# A nanobody against a Mobiluncus acetyltransferase

A phenylalanine flanked by proline and tryptophan marks a surface loop of the target, a GNAT family acetyltransferase from Mobiluncus. The binder is a nanobody of 118 residues. Every structure and binding outcome here is computed rather than measured.

Target sequence: MLRDGVIADAVCLEGAERECFGADAWEREAVASLLVHPDVSVRLSFSESGDLAAWAVWGLGEMSVPLRDLPPADRNQAIPTEARGDRLIRVLSLATRPNWQRKGYATQLLTDGLRRGRDWGYVGAVLEVRSGNKAAQSLYISQGFQVRAQLPFWFQNPAENGLIMVKMFF

Starting nanobody: EVQLVESGGGLVQPGRSLTLSCAASGFTFSINGMGWYRQAPGKQRELVAAISGDKTQYADSVKGRFTISRDNAKNSIYLQMNSLRPEDTALYYCAAQFELFLYKEFYWGQGTQVTVSS

The predicted pose of the binder on its target:
């Protein structure tokens, strides 16, 4: 079951964030801010037993990415760079709690957000992922994302290169 | 806003040297890292060198020949390119990343052309 996150979910999400990300988890105040931010969509996925299984945080509006701001492609790929005003919905976070991994919850959330982004008029979706996170990369590739560029020193604690991955809807 | 201006490109003979410069302005928040990318005709864009704090990173094809450096007082980075080869011919882009709120942004310069011709 999918639903929008509301401010009342902040405590549950803070706990789930710490479980998934440890020291890199967002603090309670950051989570609360995201839940009420007009340019952020927080989506929650629950198991049949009603347990929070996974969540996604999407950047919209001013938290999205203008197509013109994408870094140059690392591949010979035709991405329209001339389209004025076009934006990509941004995956700010996507996480599945350990006990619920490999059960399709992350795919469900990603498919949901990509559909909503297309329905809202975004021209694609963009995200950043650690270069060593092969599992997440495989998931995004399976959903039609392609590597756009490698970003040196993009992640900290530990320092690691990132990959910008993009899916164009058209 | 953020501006990145590259300079120093040109036509040189193989075995010679060039220094590329990139002046950055418009930063009102922390700068996480800067670097150089290049794209040759008909090829994919590749990372050449990057610097973040005291850390540097180089593409295998340029190790030992190219050196990236930073001058914080001038808000600039440089790419010293020694022992240039025809394969180094490309449009060279400066890039910078910075952190906002809960996410990061990435900016590109216009590029400066380097042509190594024998």
């Amino acid at each position: 079951m999918l639903r929008d996150g509301v401010i009342a979910d902040a405590v549950c999400l803070e706990g789930a964030e710490r479980e998934c990300f440890g020291a890199d988890a967002w603090e309670r105040e950051a989570v609360a801010s995201l839940l009420v931010h007009p340019d952020v969509s927080v989506r929650l996925s629950f198991s049949e037993s009603g347990d929070l299984a996974a969540w996604a945080v999407w950047g919209l509006g001013e938290m999205s990415v203008p197509l013109r701001d994408l870094p140059p492609a690392d591949r010979n790929q035709a991405i329209p760079t001339e389209a004025r005003g076009d934006r990509l919905i941004r995956v700010l976070s996507l996480a599945t709690r350990p006990n619920w991994q490999r059960k399709g919850y992350a795919t469900q959330l990603l498919t949901d957000g990509l559909r909503r982004g297309r329905d809202w008029g975004y021209v694609g979706a963009v995200l950043e992922v650690r270069s060593g996170n092969k599992a997440a990369q495989s998931l995004y590739i399976s959903q039609g994302f392609q590597v756009r560029a490698q970003l040196p020193f993009w992640f900290q604690n530990p320092a690691e290169n990132g990959l910008i991955m993009v899916k164009m809807f058209f | 806003e953020v501006q990145l201006v590259e300079s120093g490109g040109g036509l040189v003979q193989p075995g010679r040297s060039l220094t590329l410069s990139c002046a950055a302005s418009g930063f009102t928040f922390s700068i996480n890292g800067m670097g150089w990318y290049r794209q040759a005709p008909g090829k994919q864009r590749e990372l050449v060198a990057a610097i973040s704090g005291d850390k540097t990173q180089y593409a295998d094809s340029v190790k030992g020949r190219f050196t990236i450096s930073r001058d914080n007082a001038k808000n600039s980075i440089y790419l010293q390119m020694n022992s240039l080869r025809p394969e180094d011919t490309a449009l060279y882009y400066c890039a910078a990343q910075f952190e906002l709120f809960l996410y990061k942004e990435f900016y590109w310069g216009q590029g400066t052309q380097v042509t190594v011709s024998s």

Numbering runs sequentially along each chain, not by an antibody scheme. Initially, the nanobody's CDR2 loop gathers around that phenylalanine, target F153. Its CDR3 reaches target W154, R90 and a helix carrying A30 and L34, while its framework meets the target loop around P72. Each round mutates the parent sequence, meaning the best nanobody so far.

## CDR2 and CDR3 across the site

What happens when CDR2 takes S52F and Q57H? The pair is predicted to bind worse. In the parent, both binder residues lie against target F153, and Q57 hydrogen bonds to target N161. The new rings may crowd this spot, but the variant has no reliable placement to confirm it.

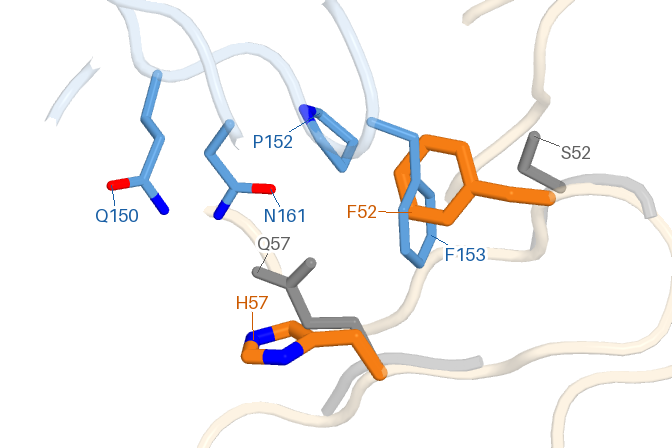
S52F and Q57H are overlaid on the parent's pose near target Q150, P152, F153 and N161, with old side chains gray, new ones orange and target residues blue. Dashes in these pictures mark polar contacts in a single prediction; some don't hold up in repeat predictions, and the text doesn't count them.

How do I51V in CDR2 and Y103R in CDR3 fare? Computed binding stays about level, and the parent is kept. Valine, like isoleucine, only grazes target F153. Arginine keeps the tyrosine's contact with target M63, loses its packing against R90 and L92, and hydrogen bonds to the target's E62 backbone. That bond may offset having a positive charge near target R90.

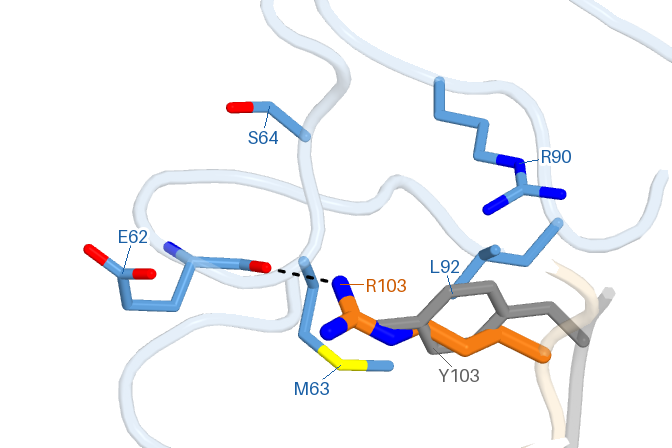
Y103R is shown among target E62, M63, R90 and L92.

What about A50M and T56V in CDR2, with Q97I in CDR3? The calculation disfavors them and settles on no clear complex. Binder A50 normally fits against target P152 and F153, which T56 scarcely reaches. Binder Q97 hydrogen bonds to the target's P152 backbone, something an isoleucine side chain cannot do, though methionine's bulk could also be responsible.

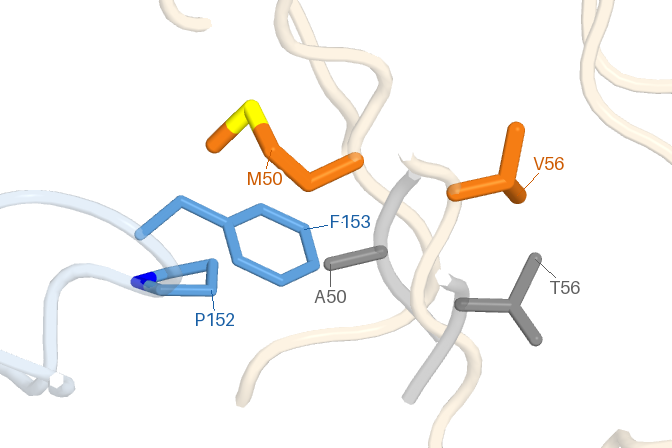
A50M and T56V appear beside target P152 and F153.

Does I51Y alone make a difference? The modelled interaction gets weaker, and the binding geometry becomes uncertain. Since the isoleucine hardly meets target F153, lost contact explains little. A large ring here may instead disturb the shape of CDR2.

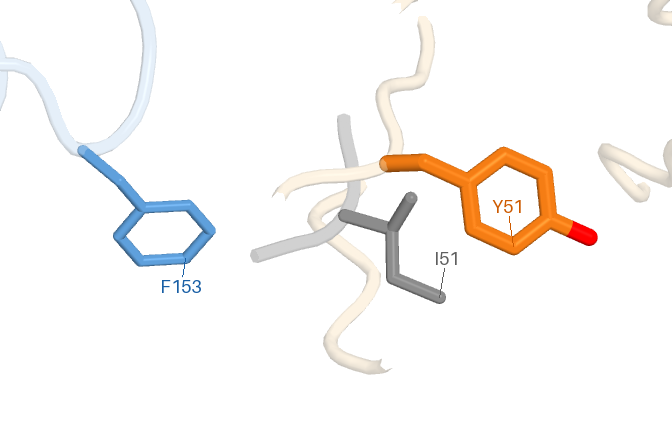
I51Y is drawn with target F153.

What follows from Q57K in CDR2 plus L100G and L102Y in CDR3? Computed binding goes down. In the parent, binder Q57 hydrogen bonds to target N161, binder L100 has no lasting contact, and binder L102 nestles against target W26, A30 and L34. Without a dependable structure, the loss cannot be traced to any one mutation.

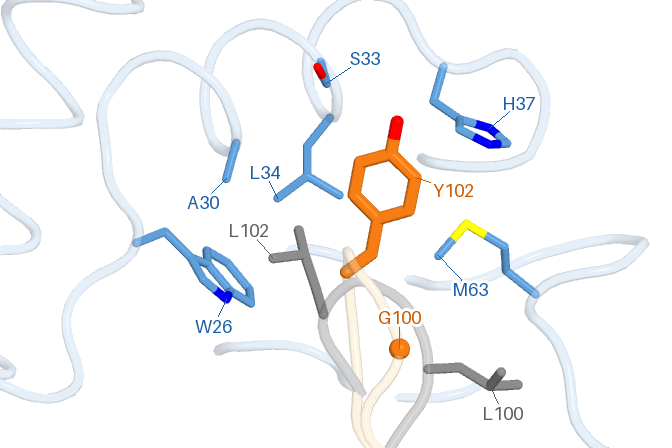
L102Y and L100G are shown with target W26, A30, L34 and M63.

How does the nanobody respond to S52Y in CDR2 with F101R and F106L in CDR3? It is predicted to bind worse and cannot be placed with confidence. The mutations alter side chains that touched target F153, skimmed target S33 and L34, and rested on target L151 and W154, respectively. Their effects are not separated here.

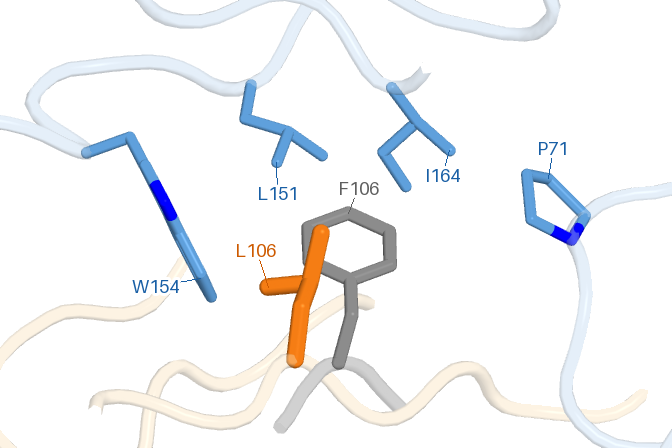
F106L appears with target P71, L151, W154 and I164.

And S52R on its own? The calculation strongly favors it, and it enters the parent sequence. Serine simply lay against target F153, whereas arginine also hydrogen bonds to that residue's backbone. A long, flexible side chain with a polar tip plausibly suits both the ring and the main chain. In the framework, binder L47 and Y93 pick up target Q150 and P72, while binder Y103 in CDR3 leaves target R90.

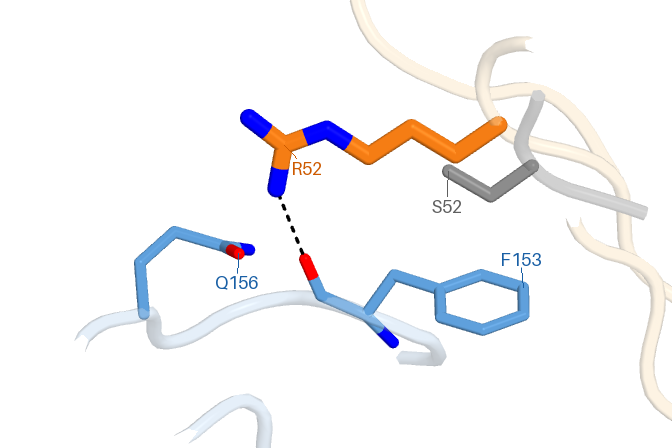
S52R is drawn beside target F153 and Q156.

## Around the target's P152 to W154 loop

What do Q57T in CDR2 and Q97Y in CDR3 do? Computed binding goes down sharply. Tyrosine preserves the glutamine's hydrogen bond to the target's P152 backbone and its contact with W154. Threonine touches target P152 and F153 but lacks the bond to N161, and binder L47 and A50 lose target Q150 and F153, respectively. These losses may explain the drop, although either mutation could be the cause.

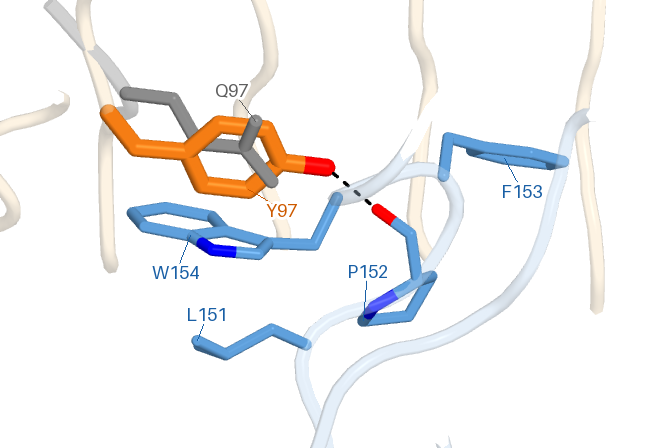
Q97Y is shown against target L151, P152, F153 and W154.

Where do R52Y and K55E in CDR2 lead, combined with E99G in CDR3? The modelled interaction gets much weaker, with no trustworthy arrangement of the partners. Binder R52 and K55 both lay against target F153, while binder E99 had no regular partner. Losing the arginine's backbone bond or CDR2's positive charges may contribute.

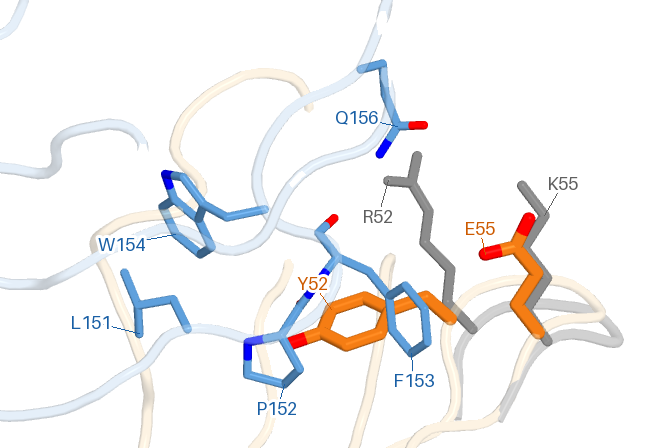
R52Y and K55E are superimposed on the parent's pose near target P152, F153, W154 and Q156.

Does I51L in CDR2 matter? It is heavily disfavored by the calculation, and the complex is left unresolved. The isoleucine's marginal contact with target F153 cannot account for this. Valine was tolerated while leucine and tyrosine were not, which suggests that CDR2 needs a side chain branched close to the backbone here.

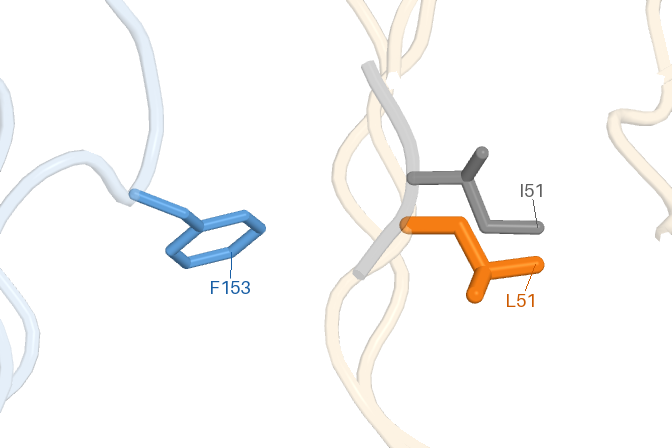
I51L appears near target F153.

How does CDR3 take Q97L and F106R? This variant is predicted to bind far worse, and its position on the target is unclear. Both original residues leaned on target W154. Leucine's side chain cannot replace the glutamine's bond to the target's P152 backbone, and arginine brings charge to a hydrophobic contact, so either could be costly.

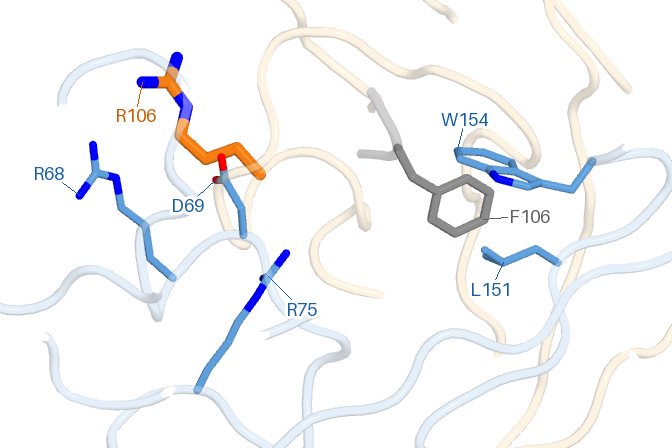
F106R is laid onto the parent's pose with target D69, R75, L151 and W154.

## CDR1, CDR3 and the target's helical patch

What comes of G33T in CDR1 with L102F in CDR3? The modelled interaction gets much stronger, and both join the parent sequence. Threonine reaches target F153, where glycine made no consistent contact. Phenylalanine keeps the leucine's contact with target L34, trades A30 for W26 and M63, and hydrogen bonds through its backbone to target W26.

Binder Q39 and P41 also engage target R75, although binder R52 loses its bond to the target's F153 backbone. Fuller packing is a likely explanation, but neither mutation can be credited alone.

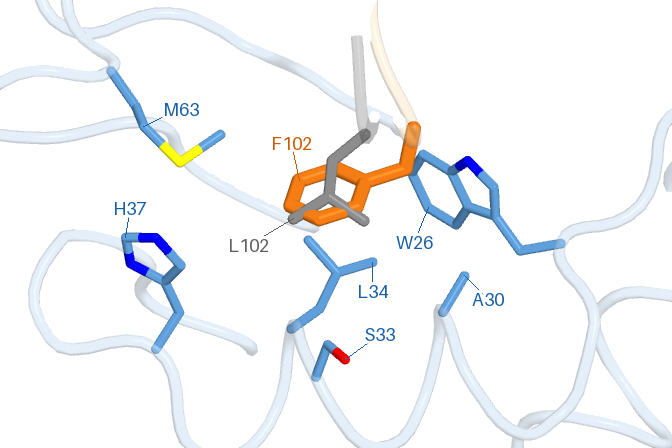
L102F is shown among target W26, A30, L34 and M63.

What if T33Y in CDR1 accompanies F102I and K104R in CDR3? Computed binding falls steeply, leaving no credible pose to inspect. The mutations replace the threonine on target F153, the ring beside target W26, and a lysine that hydrogen bonds to target R90 and the W154 backbone. A poorer fit at any of these places could be responsible.

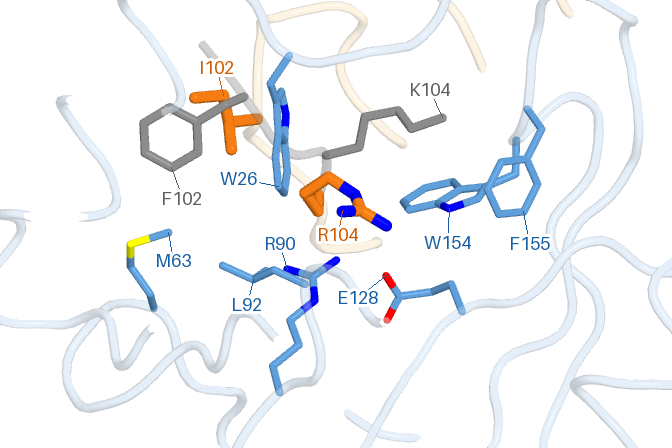
F102I and K104R are overlaid on the parent's pose near target W26, M63, R90 and W154.

How do F29S in CDR1 and F106L in CDR3 compare with the parent? They are predicted to bind about equally well and are not kept. Binder position 29 has no stable target contact either way. Binder F106 sat among target L70, E128, L151, W154 and I164, whereas leucine only brushes L151 and W154. New contacts from binder F102 and Y103 may balance the losses, which include the salt bridge from binder E105 to target R90.

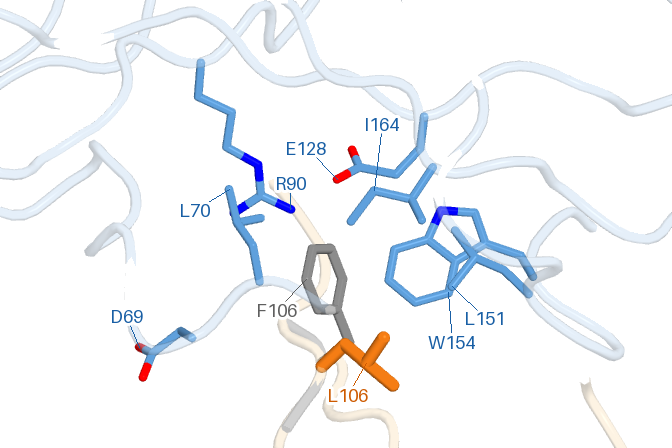
F106L is drawn with target L70, R90, E128, L151 and W154.

What does F106L do by itself? The modelled interaction is essentially unchanged, so the parent stays. Leucine again gives up most of the ring's packing. Meanwhile, binder F102 shifts its packing from target W26 to A30 and S33, and binder Y103 regains target R90, suggesting that CDR3 adjusts to compensate.

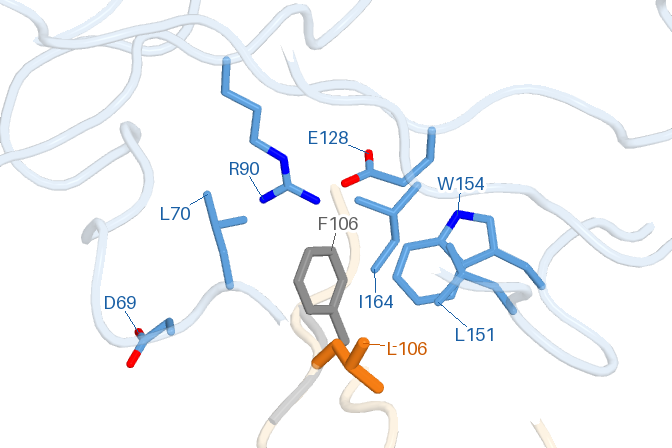
F106L alone appears near target L70, L151, W154 and I164.

What is the effect of T33V, R52A and F102L, one in each CDR? The calculation strongly disfavors the set. Valine and alanine still touch target F153, but leucine contacts target A30 and L34 without reaching W26 or M63. Binder Q39 and Q44 also lose hydrogen bonds to target R75 and V147, though binder R45 gains one to target P72. The smaller side chains at 52 and 102 may fill the interface less well.

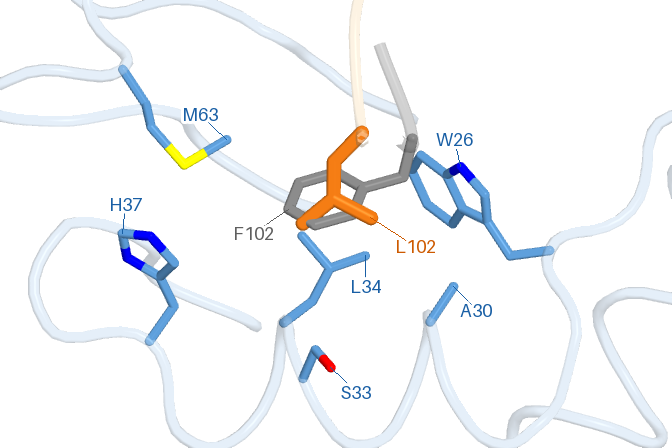
F102L is shown beside target W26, A30, L34 and M63.

Does F29S alone shift the prediction? Computed binding holds roughly steady, and the parent is retained. Neither side chain at this CDR1 position keeps in touch with the target, which probably explains the indifference. Binder F102 again exchanges packing against target W26 for A30 and S33.

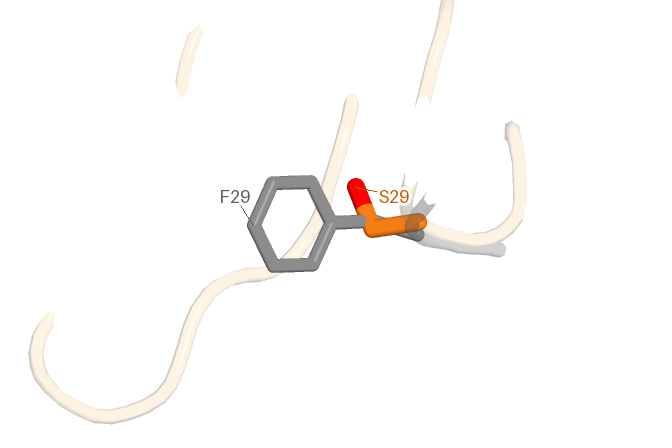
F29S is shown with no target residue close enough to draw.

What happens with F98V, F101K and F106L together in CDR3? Computed binding goes up, and this becomes the parent sequence. Binder position 98 has no persistent contact before or after. Binder F101 rested on target E29 and A30, while lysine just skims target S33, and binder L106 only grazes target L151.

Binder T33, F102 and Y103 gain contact with target P152, A30 and R90, respectively, but backbone bonds from CDR3 to target W26 and R90 disappear. The contacts do not clearly explain the gain. Since F106L alone was neutral, it presumably involves one or both of the other mutations.

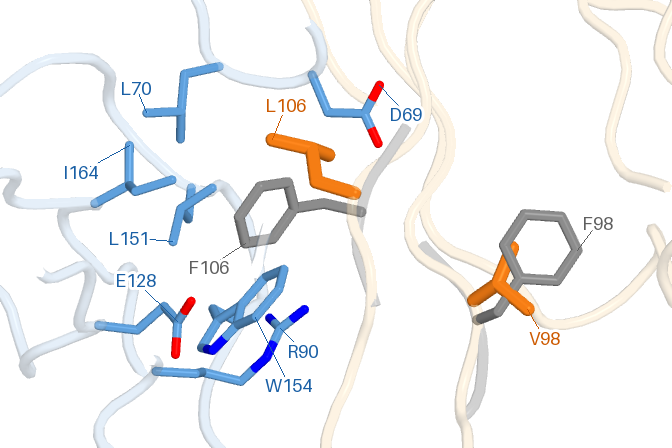
F106L and F98V appear with target L70, R90, L151 and W154.

## The whole interface

The best design overall carries G33T, S52R, F98V, F101K, L102F and F106L. It is predicted to bind far better than the start, with a confidently modelled interface.

Its sequence: EVQLVESGGGLVQPGRSLTLSCAASGFTFSINTMGWYRQAPGKQRELVAAIRGDKTQYADSVKGRFTISRDNAKNSIYLQMNSLRPEDTALYYCAAQVELKFYKELYWGQGTQVTVSS

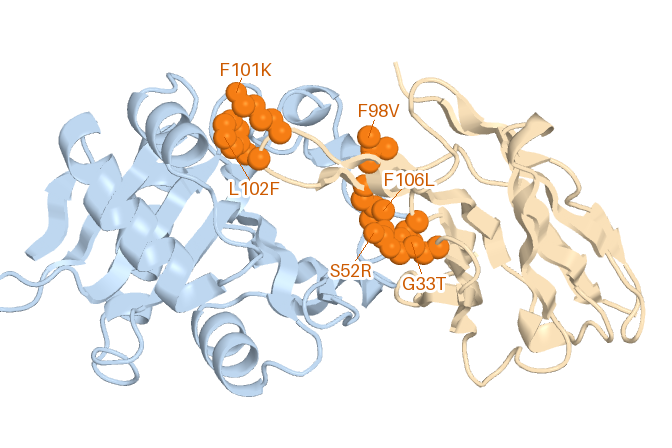
The whole complex shows the target in pale blue and the binder in pale orange, with side chains that differ from the start as orange spheres.

What does this target want from a binder? The predictions favor surrounding target P152 and F153 with small side chains at binder 33 and 50 and long polar ones at 52, 55 and 57. Arginine at 52 has the clearest individual support. Binder Q57, Q97 and K104 add hydrogen bonds along the target's loop.

The favored design also sets binder F102 against target L34 and M63, and binder Y103 and E105 against target R90. Its framework holds the target loop from P71 to R75 and the strand around Q150. Binder 29 tolerates serine, and 106 tolerates leucine.

The predictions argue against leucine or tyrosine at binder 51. With less certainty, because these mutations came in groups, they also disfavor aromatic rings at 52, aliphatic replacements for F102, and giving up the glutamines at 57 and 97.